Client: An arginine stands out at this site on Pre-mRNA-processing factor 19 from Emiliania huxleyi, with two phenylalanines of my 64-residue minibinder lying against it.

The target sequence is: MKGHDGAVHRVRLHPRAAVAVSAGADASVRVWSTEERTETAKMALHAAAVTDVSIHPTGDYAVSASADGSWKVADLSSGGCVLSVEDAASLGSGGFSCSEIHPDGLILGTGTGTSAKVWDIKSRANVASFDVEQPVSCLSFSENGFYLATGGAEGALKLWDLRKLKNIHTIDVGAPVRSAAFDFSGQFLAAAAGTTSLYETKSWASLAQHKAAASGVSFGAAASLLAAAGPDGKLTLYGSA

The starting binder is: MKYKIYEIDLSDIAEIFDELAKENGGKVDHDKFYEALKKYFASQGVTNFDDFLFNVVMSKLFQM

How do they fit together?

Consultant: Every structure and binding verdict here comes from computation, with no experiment behind it. That arginine is target R37, touched by binder F17, L61 and F62. The binder's strand pairs, backbone to backbone, with target L235, L237 and G239, while its third helix reaches from target S218 across to L13. Each step edits the parent, meaning the best binder so far.

Client: What does F52W do, in the third helix?

Consultant: It comes out ahead in the prediction and becomes the parent. The phenylalanine rests on target S218, F219 and G220. Tryptophan keeps those contacts, reaches target L225 and A227, and hydrogen-bonds to S218 and the F219 backbone. Its larger ring, with an NH donor, probably suits this mix of nonpolar surface and polar groups.

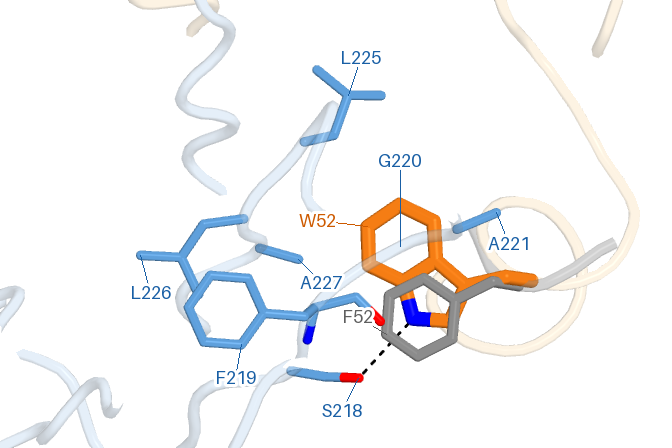
F52W beside target S218, F219, G220, L225 and A227, with the old side chain gray, the new one orange and target residues blue. Throughout, dashed lines are the polar contacts of just the one model drawn; the description keeps to bonds found in a majority of the models.

Client: What about I8L together with Q63M?

Consultant: The prediction is level, so the parent stays. Binder position 8 keeps its backbone hydrogen bond to target L235, while its side chain shifts from L235 to L237. At binder position 63, methionine touches target V11 as glutamine does. These look like even trades.

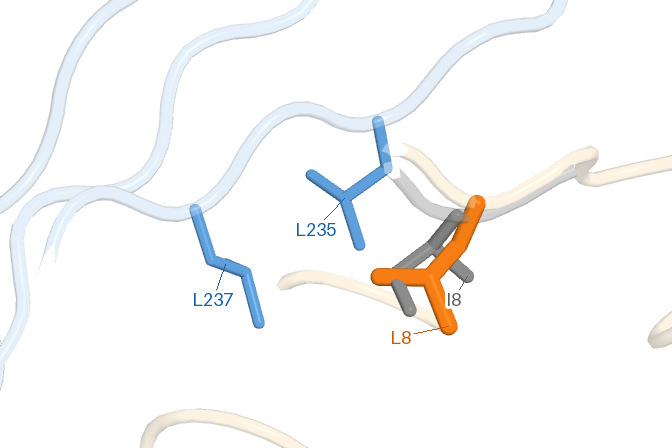
I8L with target L235 and L237.

Client: And L61V with Q63H, near the end of the third helix?

Consultant: The pair is expected to bind about as well as the parent and is not kept. Valine loses the backbone hydrogen bond to target R37 and only grazes that residue. Histidine keeps target V11 and adds contact with V8, including a hydrogen bond to its backbone. A loss and a gain may cancel, or neither may matter much.

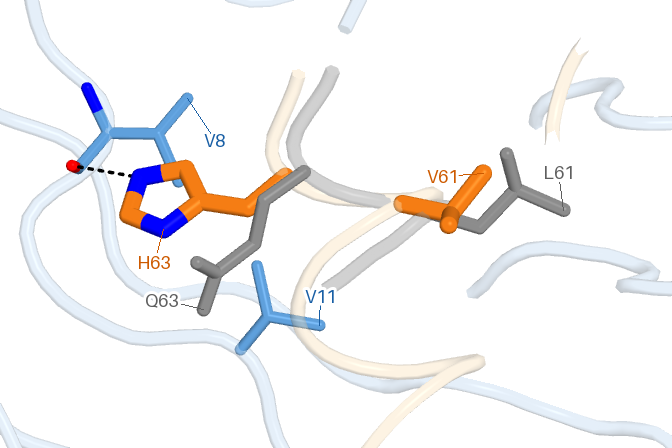
Q63H and L61V, shown with target V8 and V11.

Client: How does F62H fare?

Consultant: It makes no clear difference to the prediction, and F62 stays. Phenylalanine lies against target M1, A20, W32, T34 and R37, whereas the smaller, more polar histidine retains only T34 and R37. The contacts do not explain why that loss is tolerated.

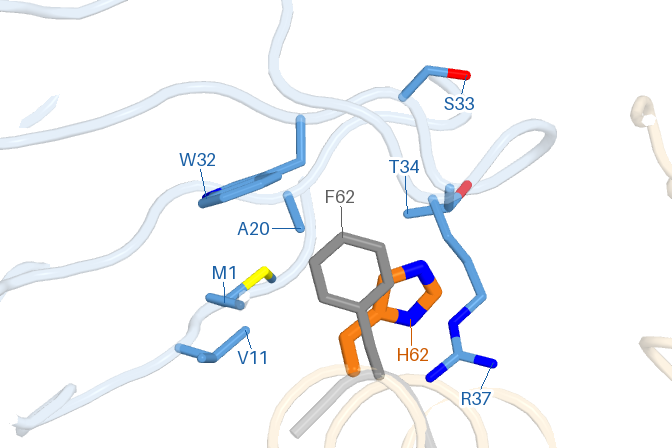
F62H among target M1, A20, W32, T34 and R37.

Client: Back at binder position 52, what happens with W52N?

Consultant: That is expected to be a weaker binder, so tryptophan remains. Asparagine touches only target G220, giving up the rest of the ring's packing and the hydrogen bonds to S218 and F219. It can donate hydrogen bonds too, but it seems too short to make these or to cover the patch.

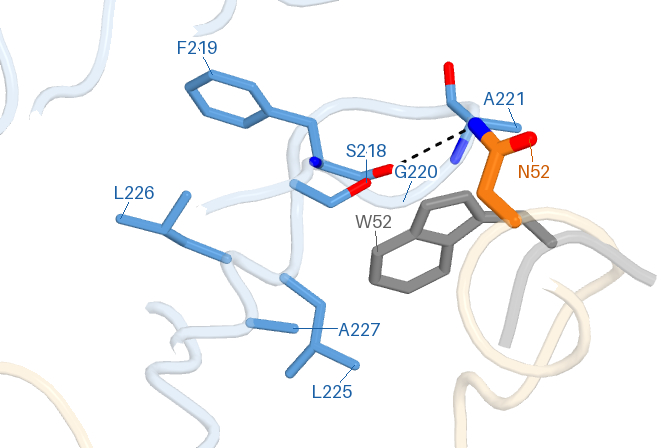
W52N beside target S218, F219, G220, L225 and A227.

Client: And next door, L53F?

Consultant: It falls far behind in the prediction and is dropped. The parent's leucine sits against target L237. With phenylalanine, the binder has no reliably modelled placement, so there are no new contacts to trust. A rigid ring may not fit beside L237, which binder Y6, F41 and V46 also touch in the starting design.

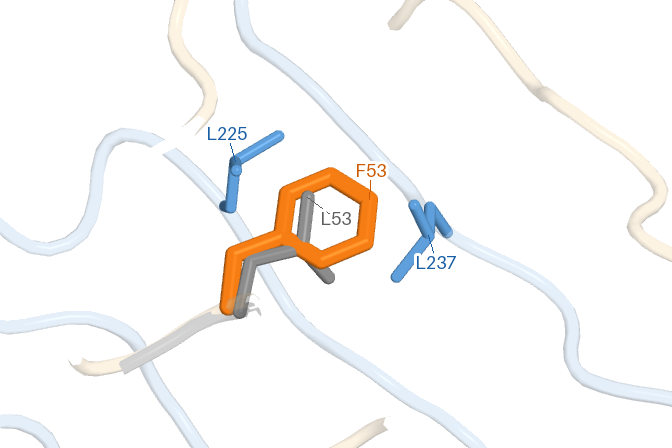
L53F with target L225 and L237.

Client: What does I8M do in the strand?

Consultant: Predicted binding is essentially unchanged, and isoleucine stays. Methionine keeps the backbone hydrogen bond to target L235 but loses the packing there, while binder L10 picks up contact with target K234 and L235. As with leucine at this position, the backbone pairing appears to matter more than the exact side chain.

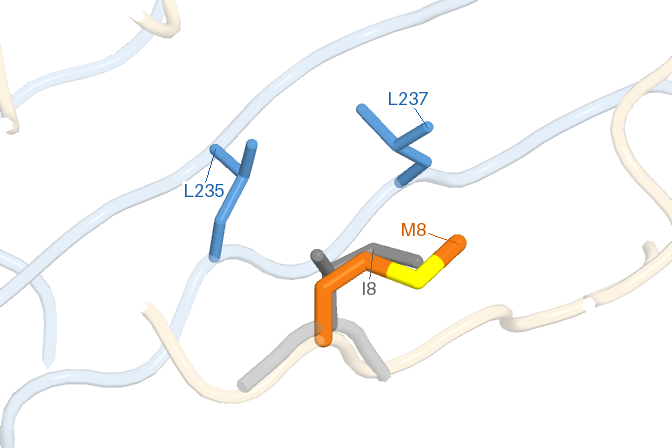
I8M with target L235 and L237.

Client: What about D50E, in the loop before the third helix?

Consultant: This step comes out behind in the prediction, so D50 is retained. Either acid only brushes target A221. Nearby, however, binder W52 loses its contact with target S218 and its hydrogen bonds to S218 and F219. The extra methylene may cost the design indirectly, by unsettling the tryptophan.

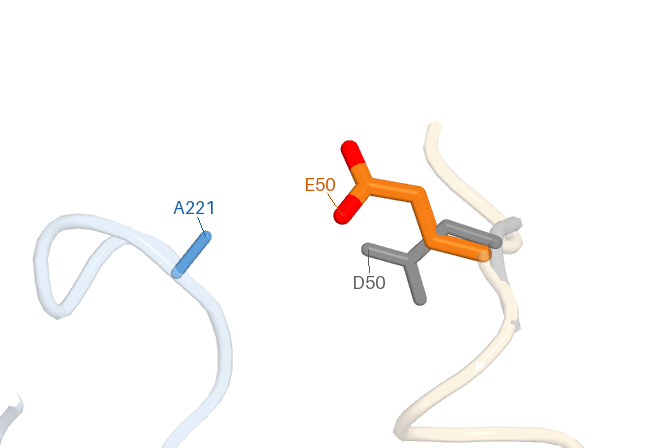
D50E near target A221.

Client: And K4I, early in the strand?

Consultant: It ties with the parent in the prediction and is set aside. Both residues pair with target G239 through the backbone and touch A241. Neither interaction needs a positive charge, which may be why lysine is replaceable.

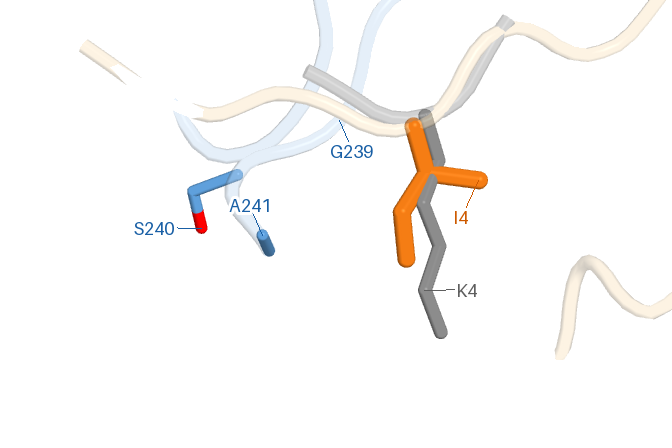
K4I alongside target G239, S240 and A241.

Client: How about L61Y?

Consultant: Expected binding stays about the same, and the parent keeps leucine. Tyrosine lies against target R37 and hydrogen-bonds to it, replacing the backbone hydrogen bond that leucine makes. Elsewhere, binder S59 loses target L13, and binder D29 comes close to the like charge of target E35. Those shifts might offset any local gain.

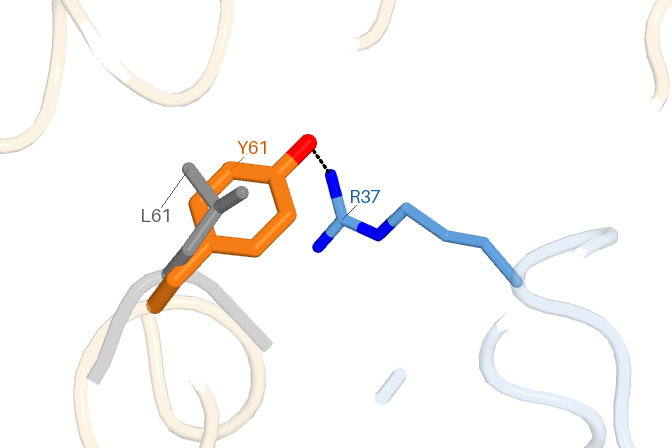
L61Y with target R37.

Client: What does F17Y do in the first helix?

Consultant: It is expected to give a stronger binder and is carried forward. The ring still rests on target R37, and tyrosine adds hydrogen bonds to the target backbone at T34, E35 and R37. The likely benefit is that a hydroxyl, added to a ring already in place, finds polar partners without sacrificing packing.

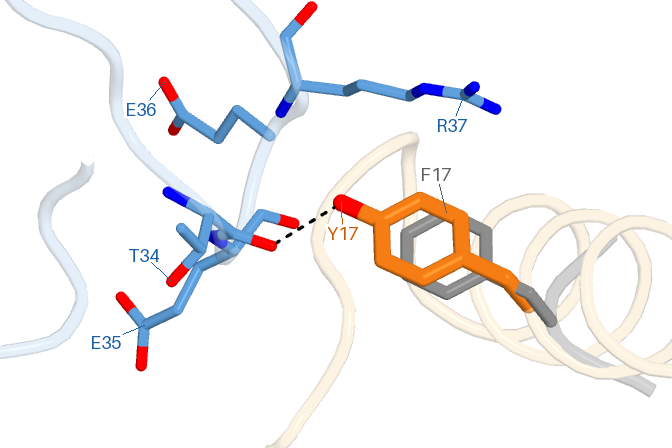
F17Y beside target T34, E35, E36 and R37.

Client: And H30L, in the second helix?

Consultant: The prediction puts it neither ahead nor behind, so histidine stays. Leucine keeps contact with target A18 and E35 but loses the packing and hydrogen bonds at T34. Those bonds apparently add little, perhaps because water can satisfy the same groups.

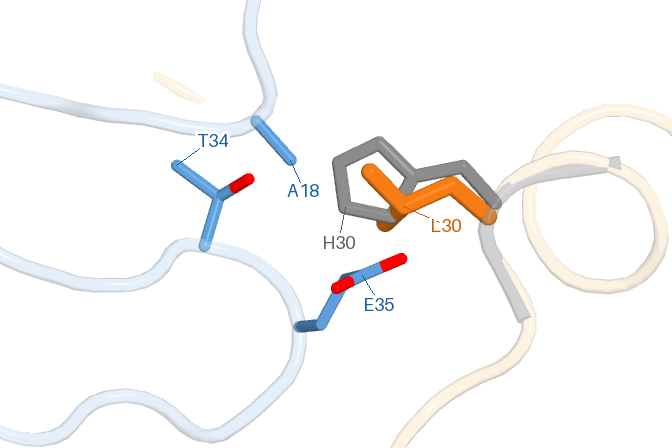
H30L with target A18, T34 and E35.

Client: What happens when A14E and F62M come together?

Consultant: They come out ahead in the prediction, and both enter the parent. Alanine has no steady target contact, whereas glutamate forms a salt bridge with target R37. In this parent, F62 touches target M1, T34 and R37, and the flexible methionine also reaches A20 and W32. Binder H30 meanwhile loses its hydrogen bonds to target T34. Charge pairing and a closer nonpolar fit are both plausible causes, but this step cannot separate them.

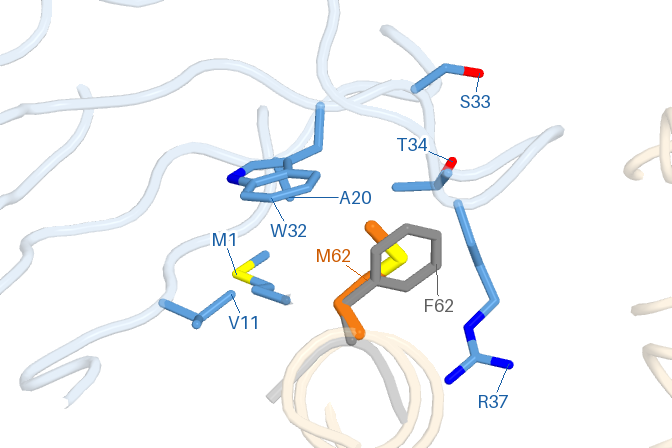
F62M among target M1, A20, W32, T34 and R37.

Client: And E7Y with M58H?

Consultant: The result is expected to be a weaker binder, and neither edit is kept. Tyrosine settles on target T236, which glutamate hardly reaches, and histidine touches target L13 and T34 as methionine does. But binder E14 loses its salt bridge to target R37, and binder Y17 loses its bond to the target E35 backbone. Those losses may explain the setback, though neither edit can be singled out.

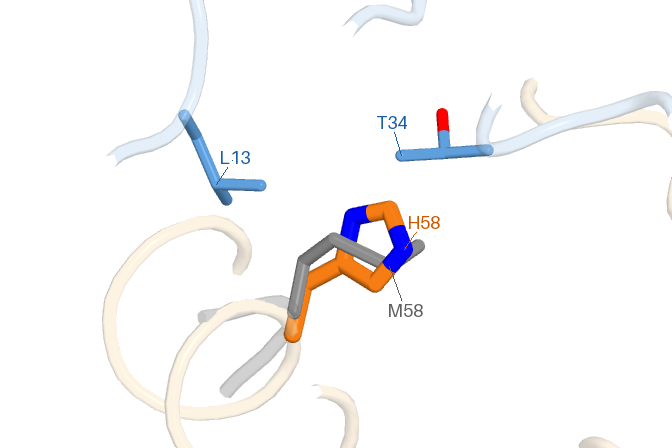
M58H with target L13 and T34.

Client: What about E7Q alone?

Consultant: The prediction is about even, so E7 stays. Glutamate skims target H210, L235 and T236, and glutamine skims K234, L235 and T236. With so little contact, the charge here seems unimportant.

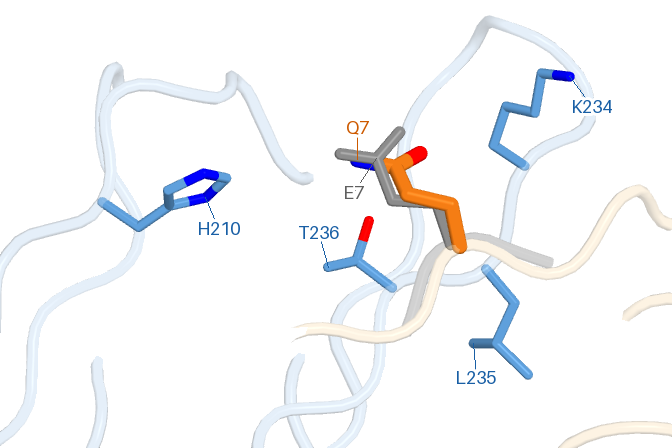
E7Q near target H210, K234, L235 and T236.

Client: How does N55V do in the third helix?

Consultant: It lands behind the parent in the prediction and is discarded. Valine keeps asparagine's contact with target L13 and adds V11, while binder M1 loses target L207. These contacts do not clearly explain the result. Valine branches close to the backbone, which helices tend to disfavor, and that may contribute.

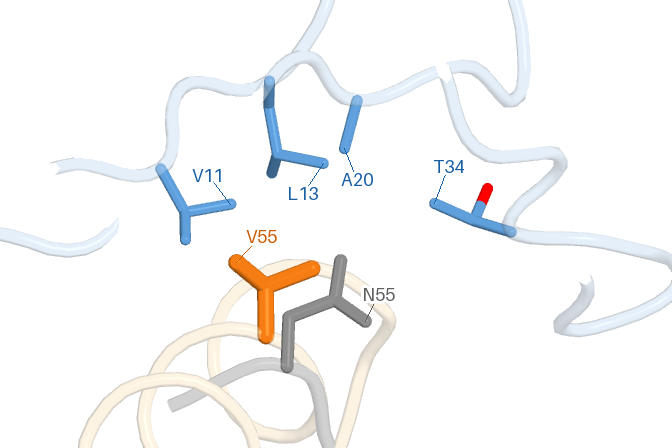
N55V with target V11, L13, A20 and T34, the old binder laid onto the new pose.

Client: And S59E, one turn along?

Consultant: A stronger binder is expected, and the edit is kept. Serine touches target L13, and glutamate spans both V11 and L13. Binder H30 also regains target A18 and its hydrogen bonds to T34. No new salt bridge appears, so the gain may come from the longer side chain's packing or from glutamate's greater liking for helices.

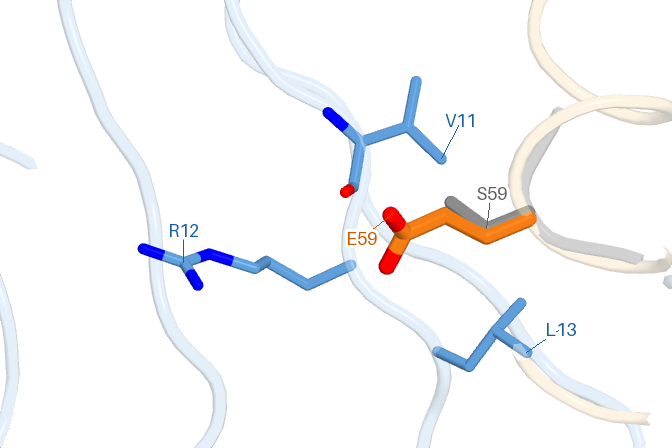
S59E beside target V11, R12 and L13.

Client: Which design is best overall?

Consultant: The one carrying F52W, F17Y, A14E, F62M and S59E. It comes out far ahead of the start in the prediction, with a confidently modelled interface.

Its sequence is: MKYKIYEIDLSDIEEIYDELAKENGGKVDHDKFYEALKKYFASQGVTNFDDWLFNVVMEKLMQM

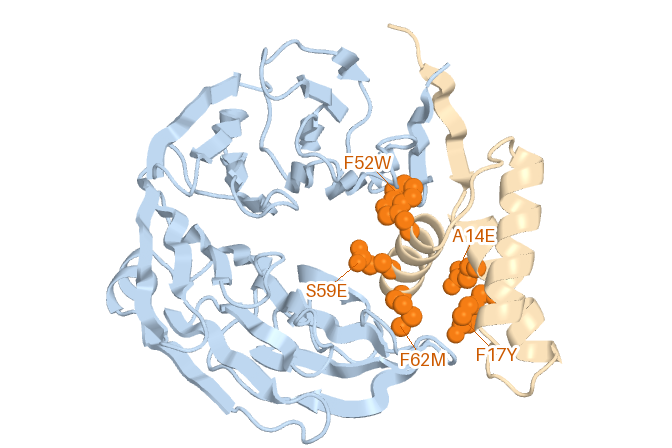
The final complex, with the target pale blue, the binder pale orange and the side chains that differ from the start as orange spheres.

Client: So what does this target want from a binder?

Consultant: The predictions favor a binder strand paired with target L235, L237 and G239, with some side-chain freedom at binder positions 4, 7 and 8. At binder position 52 they favor tryptophan, a large ring that also donates a hydrogen bond, over the target patch around S218 and F219. Near target R37 they favor tyrosine at binder position 17, bonding to the target backbone, along with glutamate at 14 and methionine at 62, which are supported only as a pair. Glutamate at binder position 59 extends the coverage of target V11 and L13.

They disfavor a small polar residue at binder position 52, a longer acid at 50, valine at 55, and tyrosine at 7 combined with histidine at 58. Above all, they favor keeping leucine at binder position 53, against target L237, and avoiding the bulkier phenylalanine there.